User: The target is a Hedgehog/Intein (Hint) domain-containing protein from Alphaproteobacteria.

Target sequence: MINSKTAIELQGIAALGGSLEVDGSRYTALELQGIAALLWPNAYLKVHNSASKTAMEMQDIASIKPGQVVFA

Starting antibody Fv: VH: EVQLVESGGGLVQPGGSLRLSCAASGFTISSYVTNWVRQAPGKGLEWVGQITSESLGGTTHYAESVKGRFTISRDDSKNSLYLQMNSLKTEDTAVYYCARTTPSGQGFDYWGQGTTVTVSS VL: DIVMTQTPLSLSVTPGQPASISCKSSQSLEIFFFVQLFNWVLQKPGQSPQRLIYEASNRDSGVPDRFSGSGSGTDFTLKISRVEAEDVGVYYCMQALGNRTFGQGTKLEIK

Folding the sequences together gives this model.
Amino acid sequence: MINSKTAIELQGIAALGGSLEVDGSRYTALELQGIAALLWPNAYLKVHNSASKTAMEMQDIASIKPGQVVFA
Amino acid sequence: EVQLVESGGGLVQPGGSLRLSCAASGFTISSYVTNWVRQAPGKGLEWVGQITSESLGGTTHYAESVKGRFTISRDDSKNSLYLQMNSLKTEDTAVYYCARTTPSGQGFDYWGQGTTVTVSS
Amino acid sequence: DIVMTQTPLSLSVTPGQPASISCKSSQSLEIFFFVQLFNWVLQKPGQSPQRLIYEASNRDSGVPDRFSGSGSGTDFTLKISRVEAEDVGVYYCMQALGNRTFGQGTKLEIK
């Protein structure tokens, strides 16, 4: 689980085709949406500590790349 | 310094197969996302596919026009990228370039000189 | 796939005069932090392509300052303030949001 990178650094990893597991409490919903938007097919974003996000925030993030965002 | 050199192009009949190589120097190929891009005679550029760095899992992605027929691979011991082309069609006739994705994941900062594939009966 | 549409497809310019090339994408290329996932690429006659502009407005290393990129979202422009003979070639826009797709190219010639 990554907890020491900026949102911009995580965007770069996703843009390169990487998958990510992040501490959701360390990033805003908008930052997580930006990361998810760059996921290549079959890559995923797993968001831990999802209690830090409202249900609406989780829906917004998940809708970016359906089936590629996982909340835990 | 950073260089990409393609080879293996040639003349092949429709339905045939061909394997292209791209030798990298000045960088470790497994540390970067690398790509194949092609250009049909008198036409524009078309992205063919990519292979991600080893740290990102070495996964591959393809343009729909080549999916199922082309396979990208990498040999880290030879610092080389490959494109295996099967079931070739006349519309696959093109110059094939290898290109390196920038560290930020946007665009291609280095391109090879290209190798020509002609698919003709 | 994101469609990239360039205009014009051909451009003939007197040396020293400005040139402008437009590229439109079928969907926004802007991601969070106002980053534009958009590039300009030049292919000079007989050469491999080379990157000119990244993130819509940043010149790559060695690109003269007479080249400038602008735009956001779906609308992007490349301008050359004073065209020189070495600027001839085909200019492509490319999106980097999804798969990589290129515009059709704009051929720049000296008249």
């Amino acid at each position: 689980m990554i907890n020491s990178k900026t949102a911009i650094e995580l965007q770069g990893i996703a843009a390169l085709g990487g998958s990510l597991e992040v501490d959701g409490s360390r990033y805003t919903a908008l930052e997580l949406q930006g990361i998810a938007a760059l996921l290549w097919p079959n890559a995923y974003l797993k968001v831990h500590n999802s209690a830090s996000k409202t249900a609406m925030e989780m829906q917004d993030i998940a809708s970016i790349k359906p089936g590629q965002v996982v909340f835990a | 310094e950073v260089q990409l050199v393609e080879s293996g192009g040639g003349l092949v009949q429709p339905g045939g197969s061909l394997r292209l190589s791209c030798a990298a120097s000045g960088f470790t190929i497994s540390s970067y996302v690398t790509n194949w891009v092609r250009q049909a005679p008198g036409k524009g550029l078309e992205w063919v596919g990519q292979i991600t760095s080893e740290s990102l899992g070495g996964t591959t992605h393809y343009a729909e026009s080549v999916k199922g027929r082309f396979t990208i691979s990498r040999d880290d011991s030879k610092n080389s990228l490959y494109l295996q082309m099967n079931s070739l069609k006349t519309e696959d006739t093109a110059v094939y370039y290898c290109a390196r994705t920038t560290p930020s994941g946007q665009g291609f900062d280095y391109w090879g000189q290209g190798t020509t594939v002609t698919v003709s009966s | 796939d994101i469609v990239m549409t360039q205009t014009p497809l051909s451009l003939s310019v007197t040396p020293g005069q400005p040139a402008s090339i437009s590229c439109k994408s079928s969907q926004s290329l802007e991601i969070f932090f106002f980053v534009q996932l958009f590039n300009w690429v030049l292919q000079k006659p007989g050469q491999s392509p080379q990157r000119l502009i990244y993130e819509a407005s940043n010149r790559d290393s060695g690109v003269p300052d007479r080249f400038s990129g602008s735009g956001s979202g779906t609308d992007f422009t490349l301008k050359i303030s004073r065209v020189e003979a070495e600027d001839v070639g085909v200019y492509y826009c490319m999106q980097a949001l999804g798969n990589r797709t290129f515009g059709q190219g704009t051929k720049l010639e000296i008249k």

Model: The structures and binding effects described here, however plausible, are computed predictions rather than measurements.

User: I only have budget for mutants that improve binding. Numbering each chain sequentially, with H: for heavy, L: for light and no prefix for the target, does H:G105D qualify?

Model: It doesn't; predicted binding goes down. H:Gly105 in CDR-H3 grazes the target's Ala15 and Leu16, and the mutant cannot be placed reliably. A charged side chain may be unwelcome beside these nonpolar residues.

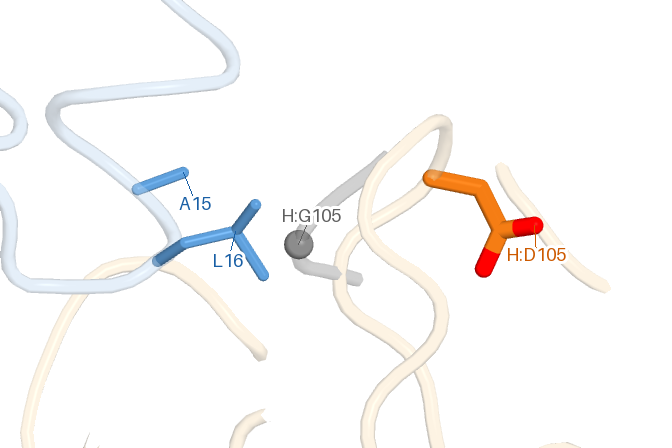
H:G105D overlaid on the parent's pose near Ala15 and Leu16, with the old residue gray, the new one orange and the target's residues blue. Here and below, any dashes link polar atoms that lie close in one sampled model; only those that persist from model to model count as bonds in the text.

User: Would L:L37F bind the target more weakly than the parent, or more strongly?

Model: More strongly, the prediction says, so this becomes the parent. In CDR-L1, L:Leu37 rests against Leu38, while the larger phenylalanine also reaches Gln11. Contacts appear between L:Ile31 and Gly34 and between L:Leu97 and Leu38, suggesting a closer fit against the target's helices.

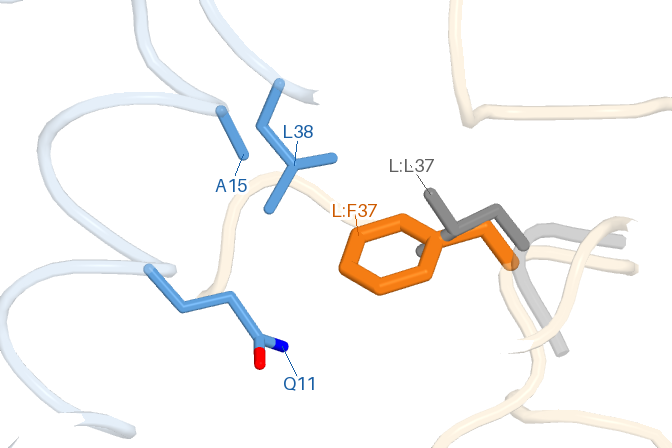
L:L37F with Gln11, Ala15 and Leu38.

User: Does H:T52Y with L:F32Y make the association less stable?

Model: Yes, it is predicted to be far less stable. H:Thr52 in CDR-H2 skims Leu16 and Gly17, while L:Phe32 sits among Ala7, Gln11, Glu31 and Gly34. The mutant has no dependable pose; the extra bulk, the hydroxyl added to a packed ring, or both could be responsible.

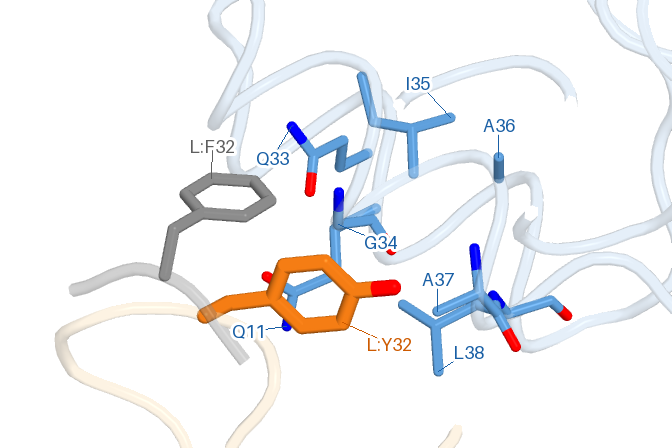
L:F32Y overlaid on the parent's pose near Gln11, Gly34, Ala37 and Leu38.

User: Does H:T101V with L:F33Q compromise binding relative to the parent?

Model: Yes, it severely compromises predicted binding. H:Thr101 lightly touches Leu16, and L:Phe33 lies against Ile8. Losing that aromatic cover could be costly, but the mutant's placement is uncertain and neither replacement is tested alone.

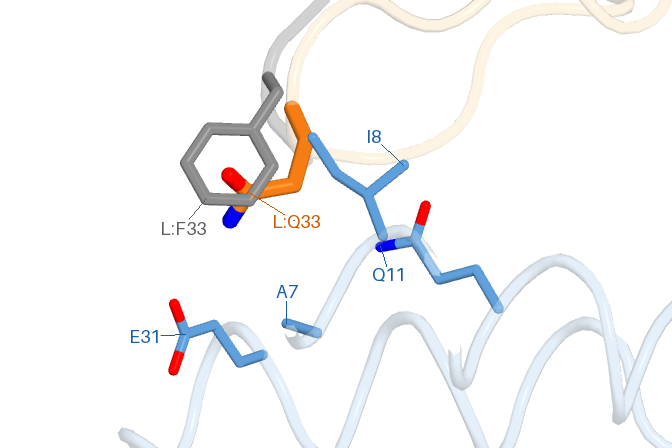
L:F33Q with Ala7, Ile8, Gln11 and Glu31.

User: Indicate whether L:I31V raises, lowers or preserves binding.

Model: It roughly preserves predicted binding, so the parent stays. The smaller valine keeps isoleucine's contact with Gly34 and adds Leu38, while L:Phe37 loses Gln11. The gain and loss may cancel.

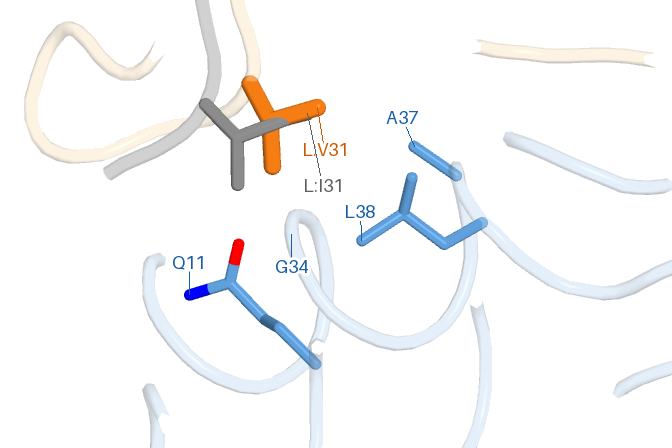
L:I31V with Gln11, Gly34, Ala37 and Leu38.

User: If L:N99P were adopted, would it be worth keeping?

Model: No, computed binding declines. L:Asn99 in CDR-L3 leans on Trp40, and no reliable arrangement emerges with proline. Proline restricts the backbone, which may not suit the loop in this parent.

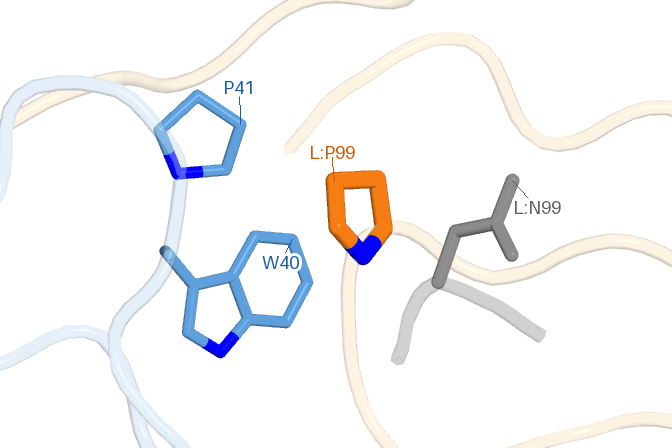
L:N99P with Trp40 and Pro41.

User: My budget covers only improvements. Does L:L97M qualify?

Model: It doesn't; predicted binding is flat. Leucine's packing against Leu38 gives way to glancing contacts with Ala37 and Leu38. This CDR-L3 site seems to tolerate either hydrophobic side chain.

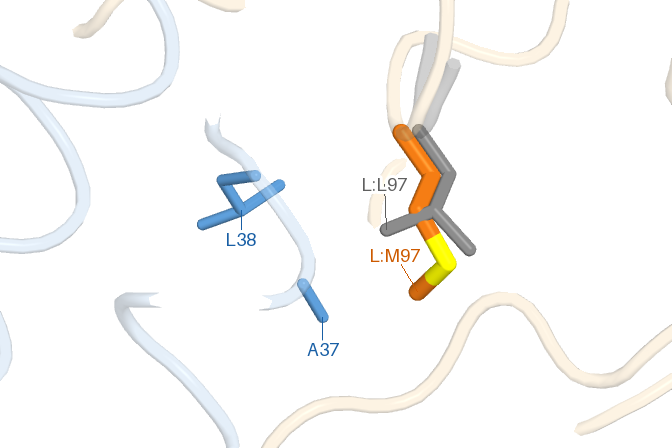
L:L97M with Ala37 and Leu38.

User: Would H:V33Q bind more weakly or more strongly than the parent?

Model: Far more weakly, by prediction. H:Val33 in CDR-H1 meets Leu16, and the mutant has no trustworthy pose. The longer, polar glutamine probably spoils a compact hydrophobic contact.

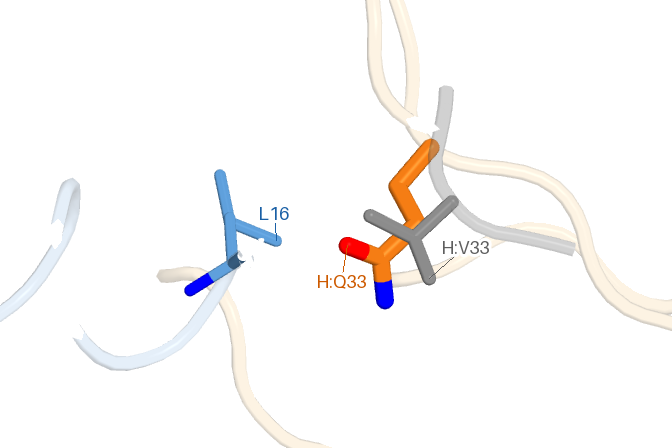
H:V33Q with Leu16.

User: Does H:G105I with L:I31Y destabilize the association?

Model: Yes, the modelled association becomes much less stable. H:Gly105 lies close to Ala15 and Leu16, and L:Ile31 sits against Gly34. Both replacements add bulk beside a helix, so crowding is plausible at either site, though the mutant's contacts are uncertain.

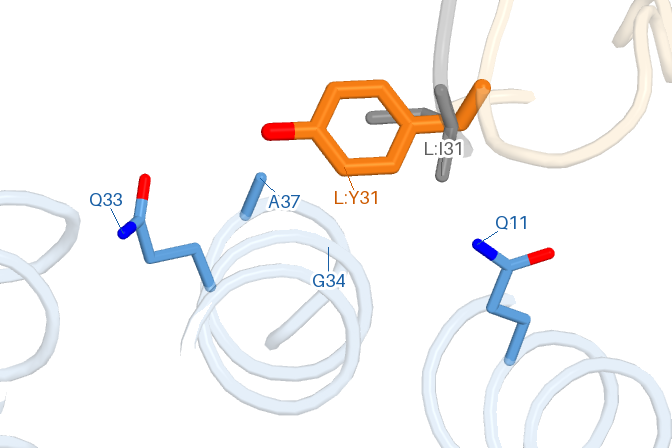
L:I31Y with Gln11, Gln33, Gly34 and Ala37.

User: Does L:I31V with L:V35R compromise binding?

Model: No, it's a predicted improvement, and both replacements enter the parent. L:Val35 only brushes Gln11, whereas the long arginine hydrogen-bonds to it and lies against Ile8. L:Val31 keeps Gly34 and adds Gln11 and Leu38, while L:Phe37 loses Gln11. Since L:I31V alone is neutral, arginine probably supplies the gain, perhaps helped by the valine.

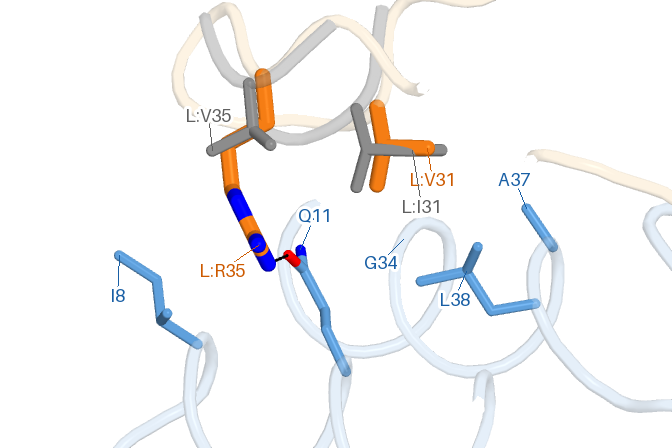
L:I31V and L:V35R with Ile8, Gln11, Gly34 and Leu38.

User: Does L:R35E with L:F37L raise, lower or preserve binding?

Model: It lowers predicted binding sharply. Glutamate loses arginine's hold on Ile8 and Gln11 and finds no lasting partner. L:Leu37 still meets Leu38, but L:Val31 loses Gly34 and Leu38, and L:Leu97 also loses Leu38. H:Thr52 gains Gly17, apparently too little to offset removing two previously favorable side chains.

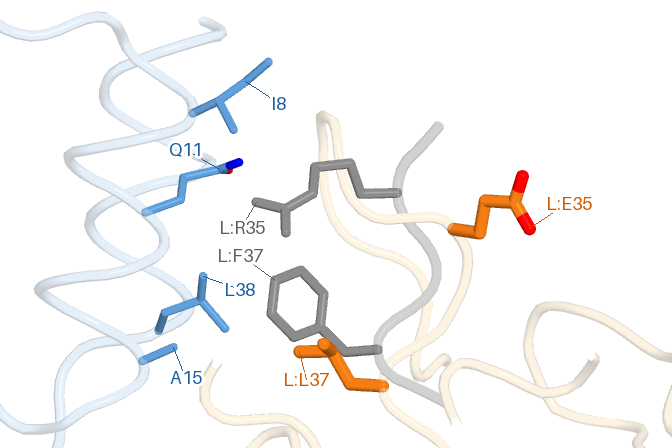
L:R35E and L:F37L with Ile8, Gln11, Ala15 and Leu38.

User: Would L:L97M with L:N99P be worth keeping for binding purposes?

Model: Yes, computed binding improves, making this the parent. L:Met97 contacts Ala37 where leucine met Leu38, and L:Pro99 keeps Trp40 while adding Pro41. Meanwhile, L:Arg35 loses Ile8 and L:Arg100 loses Trp40.

Singly, on an earlier parent, the methionine is neutral and the proline harmful. Together they may seat the proline ring against the target's loop, although the intervening CDR-L1 replacements could also matter.

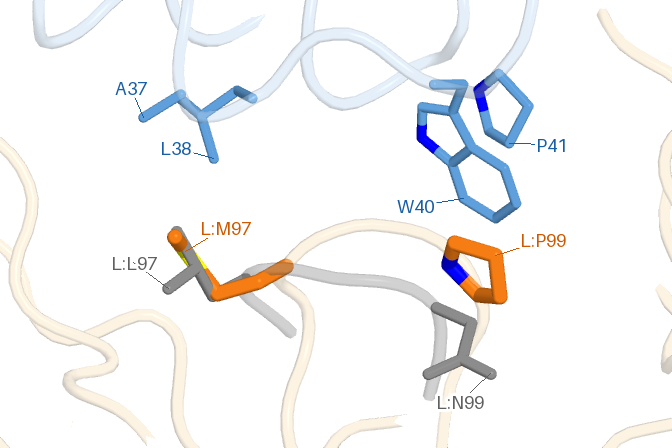
L:L97M and L:N99P with Ala37, Leu38, Trp40 and Pro41.

User: I can only fund gains in binding. Does L:F32Y with L:G98M qualify?

Model: It doesn't; predicted binding falls steeply. Tyrosine keeps L:Phe32's contacts with Leu30 and Glu31 but loses its backbone hydrogen bond to Gln11. L:Met98, like the glycine, only grazes Trp40 and also brushes Lys65, while L:Pro99 loses Pro41.

Gains elsewhere, including a hydrogen bond from H:Gln50 to the Leu16 backbone, apparently don't compensate. Both mutants containing L:F32Y fare badly, which casts suspicion on it without isolating it.

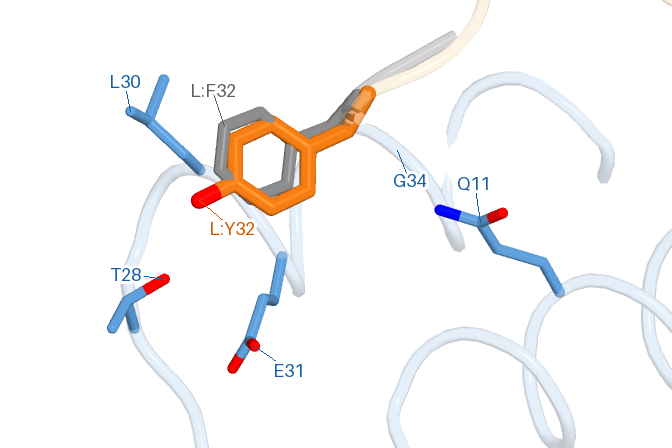
L:F32Y with Gln11, Leu30, Glu31 and Gly34.

User: Does H:L56M make the association less stable?

Model: Yes, far less stable in the prediction. H:Leu56 in CDR-H2 covers Leu16 and Gly18, while methionine contacts Ile13 and Leu16. Contacts appear elsewhere, but L:Phe32 loses its backbone hydrogen bond to Gln11. Branched leucine may seat the antibody better, though the contacts don't explain so large a drop.

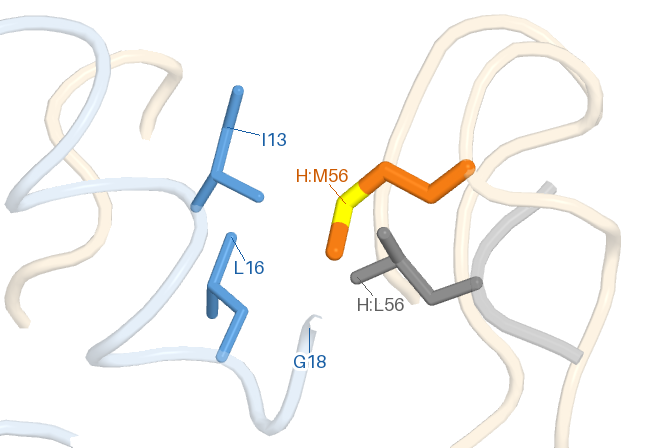
H:L56M with Ile13, Leu16 and Gly18.

User: Does H:G105F with L:R35I compromise binding relative to the parent?

Model: Yes, expected binding suffers greatly, and the mutant lacks a credible pose. Phenylalanine may crowd Ala15 and Leu16, which glycine just touches, while isoleucine's side chain cannot make arginine's hydrogen bond to Gln11. Their effects can't be separated.

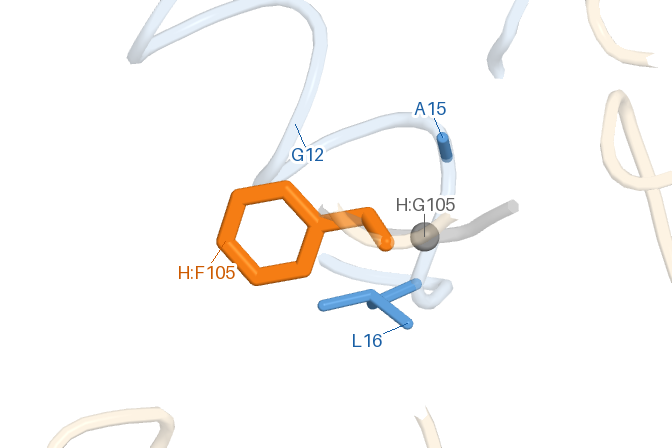
H:G105F with Gly12, Ala15 and Leu16.

User: Indicate whether L:V31E with L:R35K raises, lowers or preserves binding.

Model: It greatly lowers computed binding. Glutamate retains valine's contacts with Gln11 and Leu38 but loses Gly34. Lysine keeps the positive charge, yet drops the Gln11 hydrogen bond and merely skims Ile8. L:Phe32 loses Gln11 and Glu31, and the heavy chain's contacts shift. Charge in a packed site, the loss of arginine's reach, or both may be to blame.

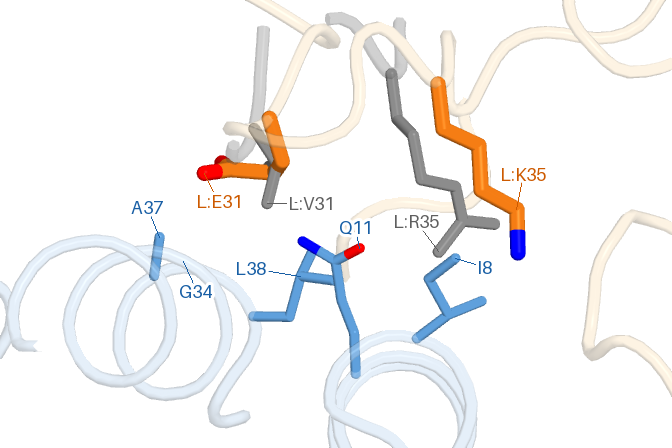
L:V31E and L:R35K with Ile8, Gln11, Gly34 and Leu38.

User: If H:G105V were adopted, would it be worth keeping?

Model: No, predicted binding declines steeply. Valine turns glycine's faint contacts into packing against Gly12 and Leu16, and H:Gln50 and L:Arg100 gain hydrogen bonds to the target's backbone. However, H:Leu56 loses Gly18 and L:Phe32 loses its bond to Gln11. With aspartate also unfavorable, the likely problem is that a side chain here displaces the antibody, whether charged or not.

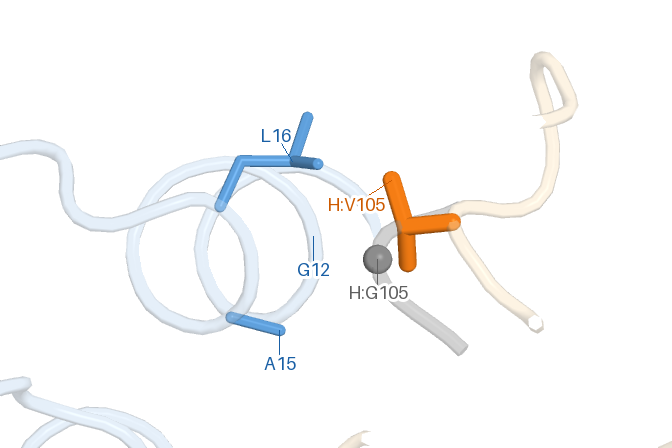
H:G105V with Gly12, Ala15 and Leu16.

User: Which design is best overall?

Model: The one carrying L:I31V, L:V35R, L:L37F, L:L97M and L:N99P, with an unchanged heavy chain. It is predicted to bind far better than the start, with moderate confidence in its interface.

Final sequence: VH: EVQLVESGGGLVQPGGSLRLSCAASGFTISSYVTNWVRQAPGKGLEWVGQITSESLGGTTHYAESVKGRFTISRDDSKNSLYLQMNSLKTEDTAVYYCARTTPSGQGFDYWGQGTTVTVSS VL: DIVMTQTPLSLSVTPGQPASISCKSSQSLEVFFFRQFFNWVLQKPGQSPQRLIYEASNRDSGVPDRFSGSGSGTDFTLKISRVEAEDVGVYYCMQAMGPRTFGQGTKLEIK

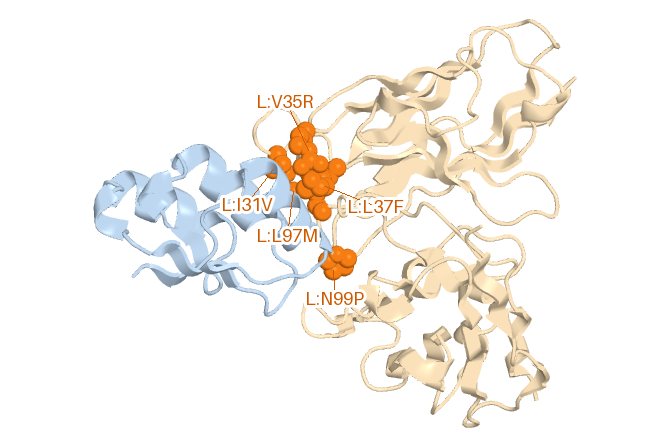
The final complex, with the target pale blue, the antibody pale orange and side chains that differ from the start as orange spheres.

User: What does this target want from a binder?

Model: Against its helices, the predictions favor compact, nonpolar L:Val31 and aromatic L:Phe32, L:Phe33 and L:Phe37, with hydrogen bonds to Gln11 from L:Arg35 and the L:Phe32 backbone. Around Ala37, Trp40 and Pro41, they favor L:Met97 and L:Pro99 as a pair, supported by the unvaried H:Trp47, H:Gln50 and H:His61. Near Leu16, they favor branched, hydrophobic H:Val33 and H:Leu56, with H:Gly105 leaving room.

They disfavor a side chain on H:Gly105, a longer polar residue for H:Val33 and methionine for H:Leu56. Judging only from paired replacements, they also argue against bulk or charge at L:Val31, more polar substitutes for L:Phe32 and L:Phe33, and giving up L:Arg35.